Mutating a minibinder against an HPt domain-containing protein

The target is an HPt domain-containing protein from Pseudoalteromonas.

Target sequence: MNTQPDELKTLNRSTIIDLVGDEPDKIKKFHSEFLAQAASVLKTIVKSFNINDFGELKSQAHFLKTSARAVGAERSAYFLETIEHYSLAKNKAAIKQVIIKLNSEFIAIKKELTNGE

Starting binder sequence: SKEELEALRQQVLKVIEEIEEAIANDDSDDELFDLLMKMERLLFAYFQVFVALGGGRNPDLVKEREDLLQDVEDVLEAISEHYRRKR

A model of the two together, with the target as the first chain:
Amino acid sequence: MNTQPDELKTLNRSTIIDLVGDEPDKIKKFHSEFLAQAASVLKTIVKSFNINDFGELKSQAHFLKTSARAVGAERSAYFLETIEHYSLAKNKAAIKQVIIKLNSEFIAIKKELTNGE
Amino acid sequence: SKEELEALRQQVLKVIEEIEEAIANDDSDDELFDLLMKMERLLFAYFQVFVALGGGRNPDLVKEREDLLQDVEDVLEAISEHYRRKR
């Protein structure tokens, strides 16, 4: 961990421009795809959390972290990496707190996509 | 199924090769974007099957997925480098 999560961006626009170019329609399509996938993965993370399946938790967090980094969702990637670490430690209480922060972060991303026209 | 998981893994690897070829041939930005979207959709389908099989409990499948994700991360960096050179 190199910085506090409040210092990380909800969406770093330069990251997605590096992948798809400065093309507003492509950027919006890629971010929308990420958010749809993120919502689905979060549901499976919660299911795995409820049944103490820390292996699946780590696996799911790692997958979504890759996608979050690709779209520039830096704070999301930080929380997902944190979930990976706590899943290895089997620290359920810490995982729960980070899942709550991750859900709030996805809400923040959605607000930026709908307001940041 | 396990057969579906392997088929999806191979499809992701094939799209990675297509992206690398597209970069090397300086193919159009639209073609590269279509390949990128295809890779992301295939990877997500792979993830869904992986979870349905309980793959996170199988050390061999976890290693296989980690290798695949590394290949994905490597090609994403290659795309980023390509665009930085083109602008």

Every structure and outcome here reflects a computed picture of the interface, not a laboratory measurement.

Problem. Does asparagine in place of Phe47, in the starting binder's second helix, reduce affinity for the target?

Solution. No, predicted affinity rises greatly. Phe47 lies against target Val41, Gln60 and Phe63, whereas asparagine keeps the Phe63 contact and hydrogen-bonds to Gln60. Binder Val51 also settles against target Thr44 and Gln60, suggesting that the smaller, polar residue allows a closer fit. This mutant becomes the template, the best design so far, on which new mutants are built.

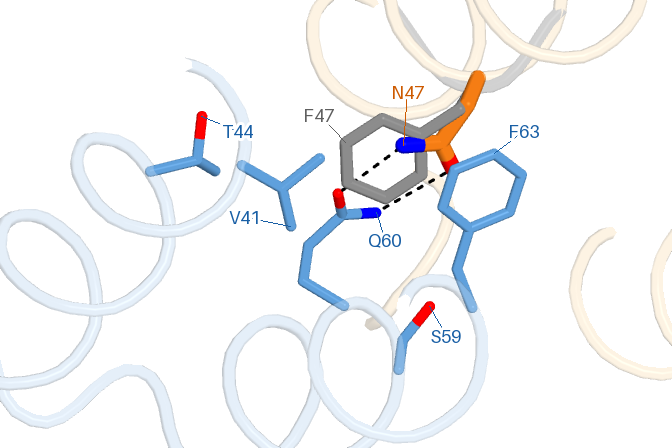
Asparagine (orange) in place of Phe47 (gray), with target residues including Val41, Gln60 and Phe63 in blue. Each close-up shows one of several predicted models, with close polar atoms joined by dashes; the description keeps to bonds found in a majority of the models.

Problem. How would you rate arginine in place of Met37, in the second helix?

Solution. Harmful to predicted binding, so the template stays. Methionine rests on target Lys29, Phe30 and Glu33. Arginine keeps Phe30 and forms a salt bridge with Glu33, but brings positive charge near Lys29, and that repulsion may outweigh the new pairing.

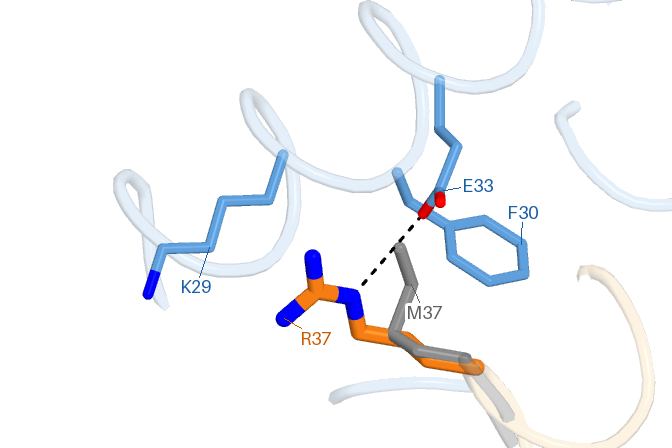
Arginine in place of Met37, beside target Lys29, Phe30 and Glu33.

Problem. Is serine in place of Asn47 predicted to strengthen or weaken binding?

Solution. It is predicted to weaken it greatly and is discarded. Like asparagine, serine hydrogen-bonds to target Gln60 and touches Phe63, although binder Arg65 loses a hydrogen bond to target Ser59. The contacts hardly explain so large a drop; perhaps the amide's reach and shape matter.

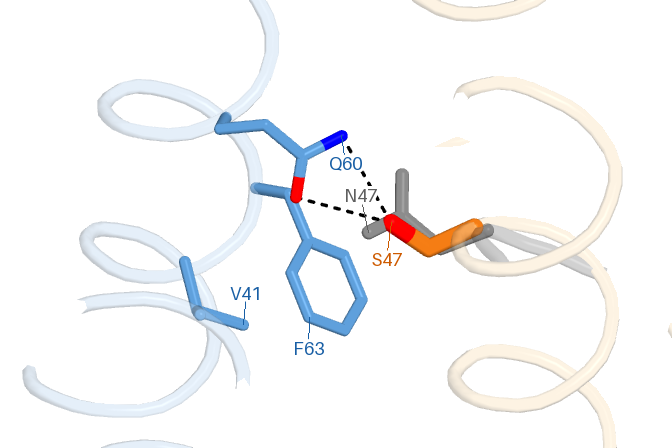
Serine in place of Asn47, with target Val41, Gln60 and Phe63.

Problem. Do histidine in place of Arg41, methionine in place of Asn47 and proline in place of Arg57 reduce affinity?

Solution. Yes, predicted affinity falls sharply, and the template stands. Salt bridges from binder Arg41 to target Glu33 and from the binder's loop residue Arg57 to target Asp53 disappear. Methionine touches target Phe63 but lacks the hydrogen bond to Gln60. Any of these losses could contribute.

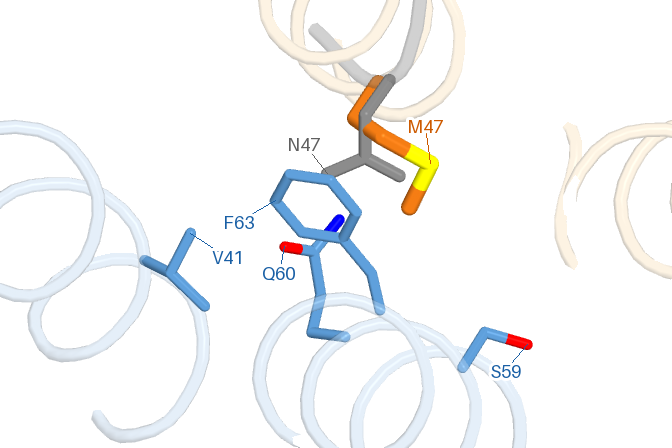
Methionine in place of Asn47, near target Gln60 and Phe63.

Problem. How would you rate glutamine in place of Phe44, leucine in place of Val51 and glutamate in place of Gly56?

Solution. Very harmful to modelled binding, so none is kept. Glutamine retains target Gln37 but loses Ser40, while leucine keeps valine's partners. In the binder's loop, glutamate gives up glycine's backbone hydrogen bond to target Glu56 and puts negative charge beside target Asp53 and Glu56. Repulsion is a plausible cause, though it is not isolated.

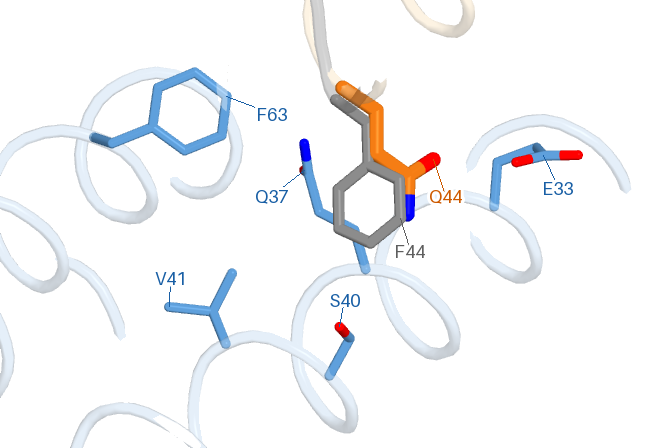
Glutamine in place of Phe44, with target Gln37, Ser40 and Phe63.

Problem. Is glutamine in place of Arg65, in the third helix, predicted to strengthen or weaken binding?

Solution. It is predicted to strengthen it, and this mutant becomes the template. Arginine hydrogen-bonds to target Ser59, while glutamine only grazes Ser59, Gln60 and Phe63. The benefit may be indirect: binder Glu66 gains a salt bridge to target Lys58, binder Phe50 meets target Ser59, and binder Glu40 gains a backbone hydrogen bond to target Gln37.

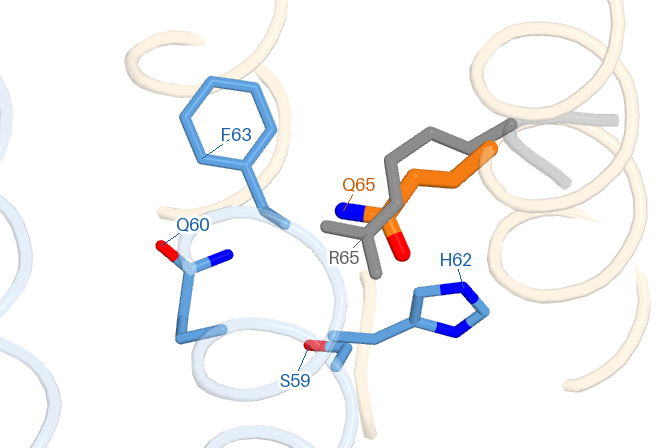
Glutamine in place of Arg65, beside target Ser59, Gln60 and Phe63.

Problem. Do glutamine in place of Asp30, asparagine in place of Arg57 and histidine in place of Ser80 reduce affinity?

Solution. Yes, predicted affinity drops steeply, and the mutant is discarded. In the template these positions form salt bridges with target Lys26 and Asp53 and touch Asp18, respectively. The mutant cannot be placed reliably on the target, so its contacts are unknown, but removing two charge pairs at once may be costly.

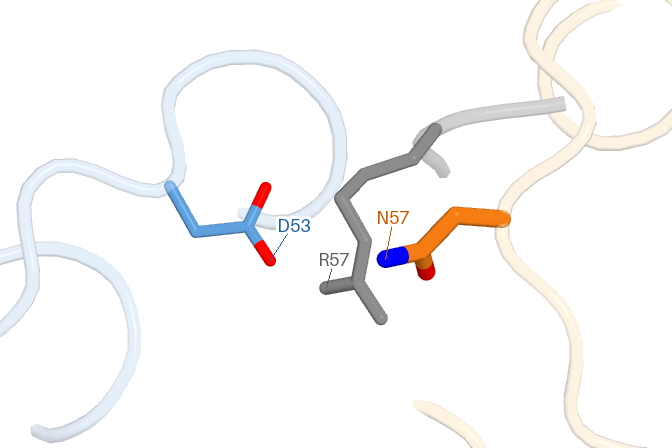
Asparagine in place of Arg57, overlaid on the template's pose near target Asp53.

Problem. How would you rate glutamate in place of Ala52, in the second helix?

Solution. Neutral for predicted binding, and the template stays. Neither residue makes lasting contact with the target, which probably explains why the added charge matters little.

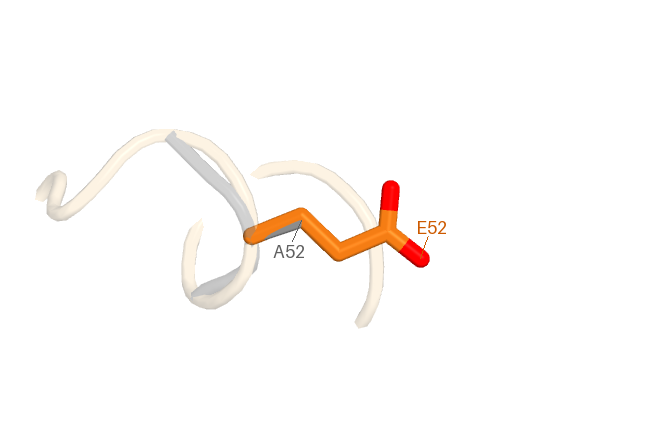
Glutamate in place of Ala52, with no target residue close enough to draw.

Problem. Are histidine in place of Gln65, phenylalanine in place of Leu76 and asparagine in place of Tyr83 predicted to strengthen or weaken binding?

Solution. They are predicted to strengthen it, and all three third-helix mutations enter the template. Histidine rests on target Ser59, which glutamine only brushes. The larger phenylalanine extends leucine's contact with target Leu19 to Thr66 and Ala70. Asparagine trades tyrosine's packing against Leu19 for hydrogen bonds to the target backbone at Asp18 and Leu19. Each could help, but their shares cannot be separated.

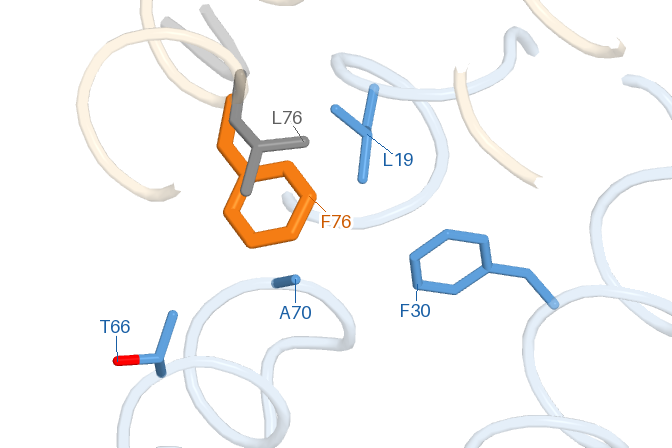
Phenylalanine in place of Leu76, among target Leu19, Phe30, Thr66 and Ala70.

Problem. Do alanine in place of Val15, valine in place of Glu40 and glycine in place of Phe44 reduce affinity?

Solution. No, predicted affinity is about steady, and the template stands. Position 15, in the first helix, has no stable target contact either way. Valine preserves glutamate's contact with target Phe30 and backbone hydrogen bond to Gln37. Glycine loses most of the ring's packing against target Gln37, Ser40 and Phe63, suggesting that this packing is dispensable here.

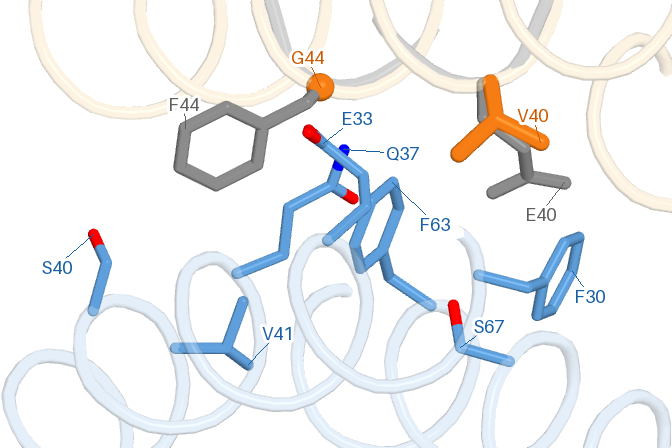
Valine in place of Glu40 and glycine in place of Phe44, near target Phe30, Gln37 and Phe63.

Problem. How would you rate tyrosine in place of Phe44, threonine in place of Val51 and lysine in place of Phe76?

Solution. Neutral for computed binding, so none is adopted. Tyrosine's hydroxyl bonds to target Ser40, and threonine's to target Glu56 and Gln60, but their positions lose packing against Phe63 and Thr44. Lysine, probably through its carbon chain, keeps target Leu19 and Ala70 while losing Thr66. Gains and losses may cancel.

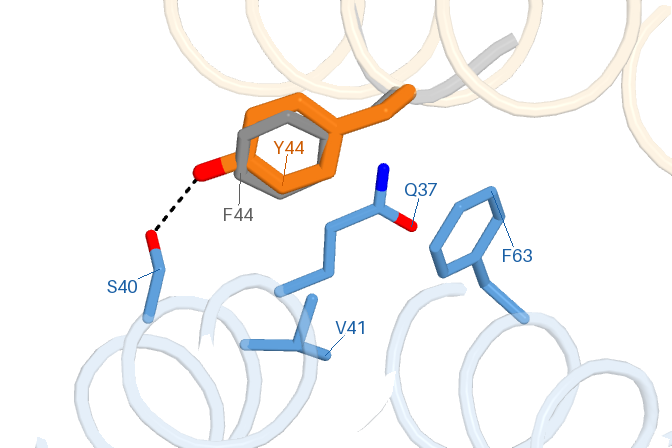
Tyrosine in place of Phe44, with target Gln37, Ser40 and Phe63.

Problem. Are glutamine in place of Asp30, glutamine in place of Glu40 and phenylalanine in place of Leu43 predicted to strengthen or weaken binding?

Solution. Neither; predicted binding stays about the same, and the template remains. The salt bridge to target Lys26 fades to a light touch. Binder Gln40 leaves target Phe30 but adds hydrogen bonds to Gln37 and Ser67, possibly compensating. Either hydrophobic residue at position 43 lies against target Phe63.

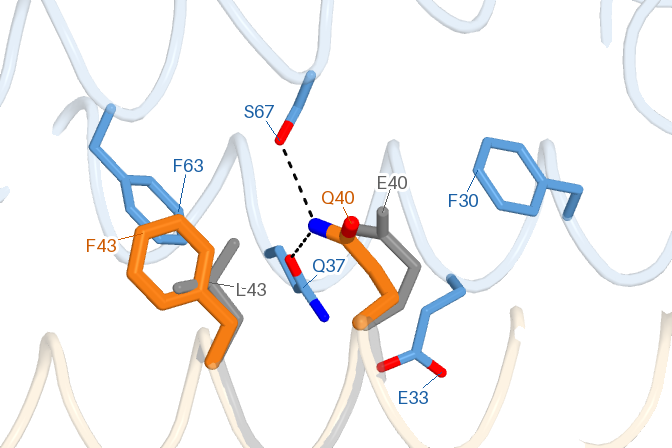
Glutamine in place of Glu40 and phenylalanine in place of Leu43, near target Gln37, Phe63 and Ser67.

Problem. Do aspartate in place of Phe33, leucine in place of Phe44 and tyrosine in place of Asn47 reduce affinity?

Solution. Yes, expected affinity is far lower, and none is kept. Aspartate leaves target Val20 and Lys29 but pairs with Lys26, and leucine retains only target Gln37. Tyrosine reaches target Val41 and hydrogen-bonds to Thr44 instead of Gln60. Since phenylalanine also fares poorly at position 47, the bulky ring is the leading suspect.

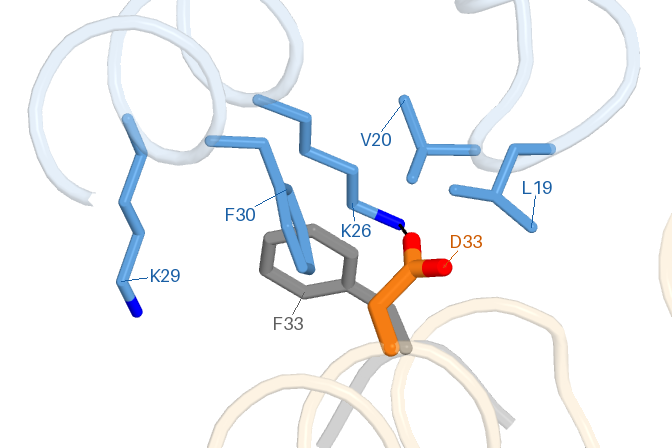
Aspartate in place of Phe33, near target Val20, Lys26 and Phe30.

Problem. How would you rate glutamine in place of Glu40, tyrosine in place of Phe44 and phenylalanine in place of Asn47?

Solution. Harmful to predicted binding, so the template stays. Glutamine and tyrosine add side-chain hydrogen bonds to target Gln37, Ser67 and Ser40. Phenylalanine, however, cannot hydrogen-bond to target Gln60, and binder Val51 loses target Thr44. Undoing the earlier mutation at position 47 probably outweighs the additions.

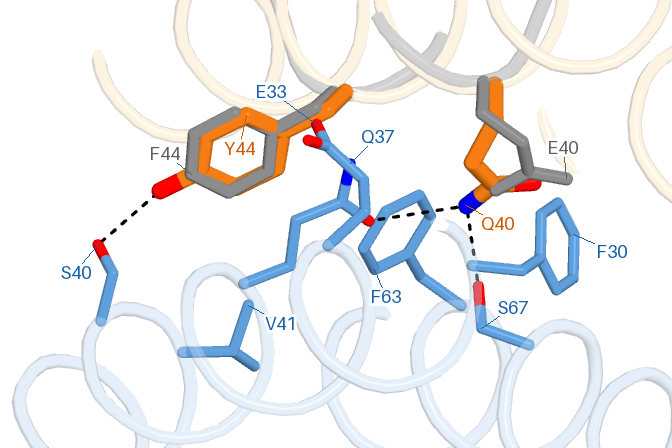
Tyrosine in place of Phe44 and glutamine in place of Glu40, with target Gln37, Ser40 and Ser67.

Problem. Is glutamate in place of Met37 predicted to strengthen or weaken binding?

Solution. Neither; predicted binding barely moves, and the template stands. Glutamate exchanges packing against target Phe30 and Glu33 for a salt bridge with Lys29, while binder Arg41 loses its bridge to target Glu33. Lys29 may be why this position tolerates glutamate better than arginine.

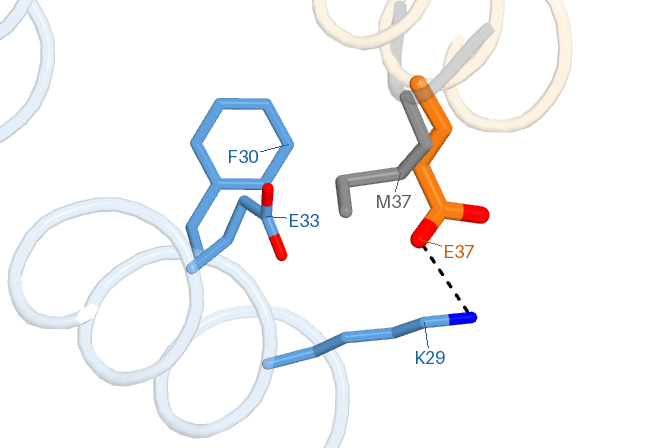
Glutamate in place of Met37, beside target Lys29, Phe30 and Glu33.

Problem. Does aspartate in place of Phe33, on its own, reduce affinity?

Solution. No, modelled affinity holds about level, and the template is unchanged. Aspartate loses the ring's contact with target Lys29 but still touches Val20 and forms a salt bridge with Lys26, apparently an even trade. This points to the other mutations in the earlier mutant that contains it.

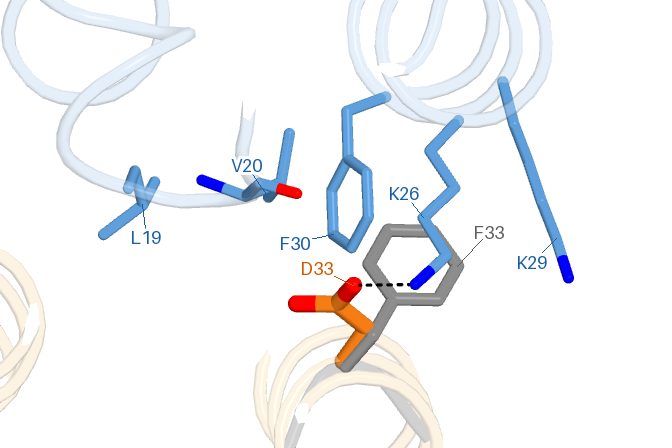
Aspartate in place of Phe33, with target Val20, Lys26 and Lys29.

Problem. How would you rate alanine in place of Gly56, in the loop?

Solution. Neutral for predicted binding, and it is not adopted. Glycine's backbone hydrogen bond to target Glu56 gives way to packing against target Gly55 and Glu56. A small, uncharged side chain seems acceptable beside this acidic patch.

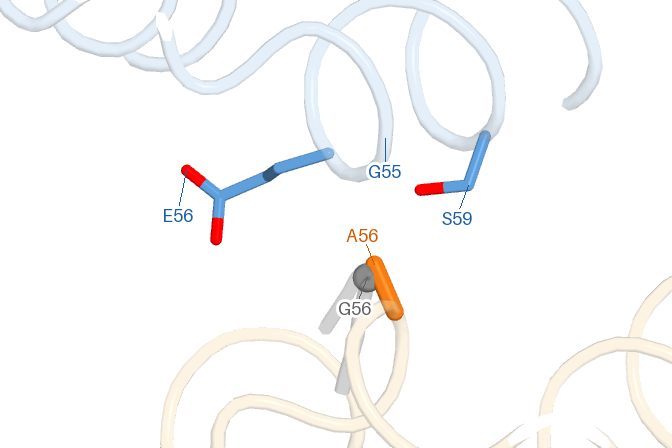
Alanine in place of Gly56, near target Gly55, Glu56 and Ser59.

Problem. Is glutamate in place of Asp30, in the second helix, predicted to strengthen or weaken binding?

Solution. Neither; predicted binding is much the same, and the template stays. Both acids form a salt bridge with target Lys26, whose flexibility probably accommodates the extra length.

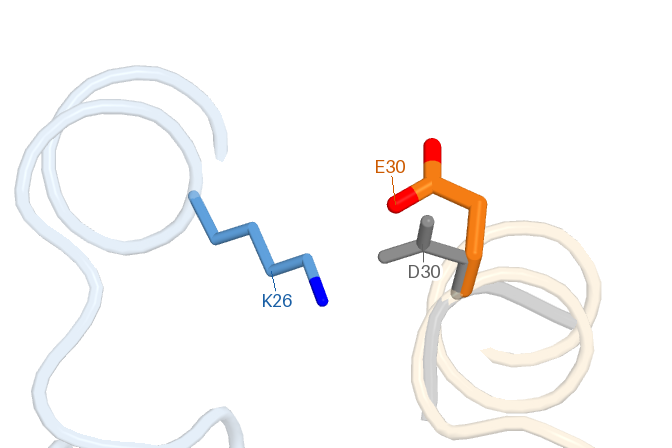
Glutamate in place of Asp30, beside target Lys26.

Problem. Does tyrosine in place of Phe44, on its own, reduce affinity?

Solution. No, predicted affinity is about steady, and the template remains. Tyrosine keeps the packing against target Gln37, Ser40 and Phe63 and adds a hydrogen bond to Ser40. Binder Glu40 loses its backbone bond to target Gln37, which may offset that gain.

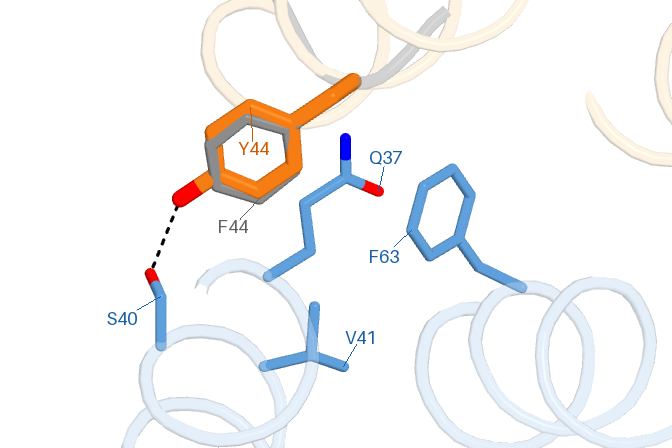
Tyrosine in place of Phe44, among target Gln37, Ser40, Val41 and Phe63.

The best design overall has asparagine in place of Phe47, histidine in place of Arg65, phenylalanine in place of Leu76 and asparagine in place of Tyr83. Its interface is modelled with confidence, and its predicted binding is far better than the starting binder's.

Final binder sequence: SKEELEALRQQVLKVIEEIEEAIANDDSDDELFDLLMKMERLLFAYNQVFVALGGGRNPDLVKEHEDLLQDVEDVFEAISEHNRRKR

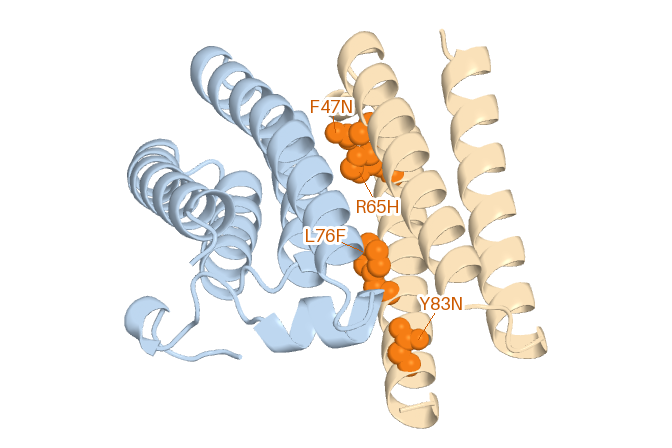
The final complex, with the target pale blue, the binder pale orange and side chains that differ from the start as orange spheres.

The predictions favor a binder whose second and third helices cover target Leu19, Phe30 and Phe63 with hydrophobic side chains, here binder Leu36, Leu43, Leu69 and Ile79. The clearest preference is for asparagine at binder position 47, bonding to target Gln60 beside Phe63. Serine and phenylalanine do much worse there, as do mutants that include methionine or tyrosine. At binder position 65, glutamine is favored over arginine, and better still is the combination of His65 against target Ser59, Phe76 against target Leu19, Thr66 and Ala70, and Asn83 bonded to the target backbone.

The predictions also favor matched charges, with an acid at binder position 30 facing target Lys26 and arginine at position 57 facing target Asp53. The first pair can be lost in one combination without harm, whereas both mutants lacking Arg57, each with other mutations, fare far worse. Positive charge beside target Lys29 at binder position 37 is best avoided, as, probably, is negative charge at binder position 56. Binder positions 33, 40, 44 and 52 accept quite different side chains, and extra hydrogen bonds or salt bridges at the first three bring no predicted gain.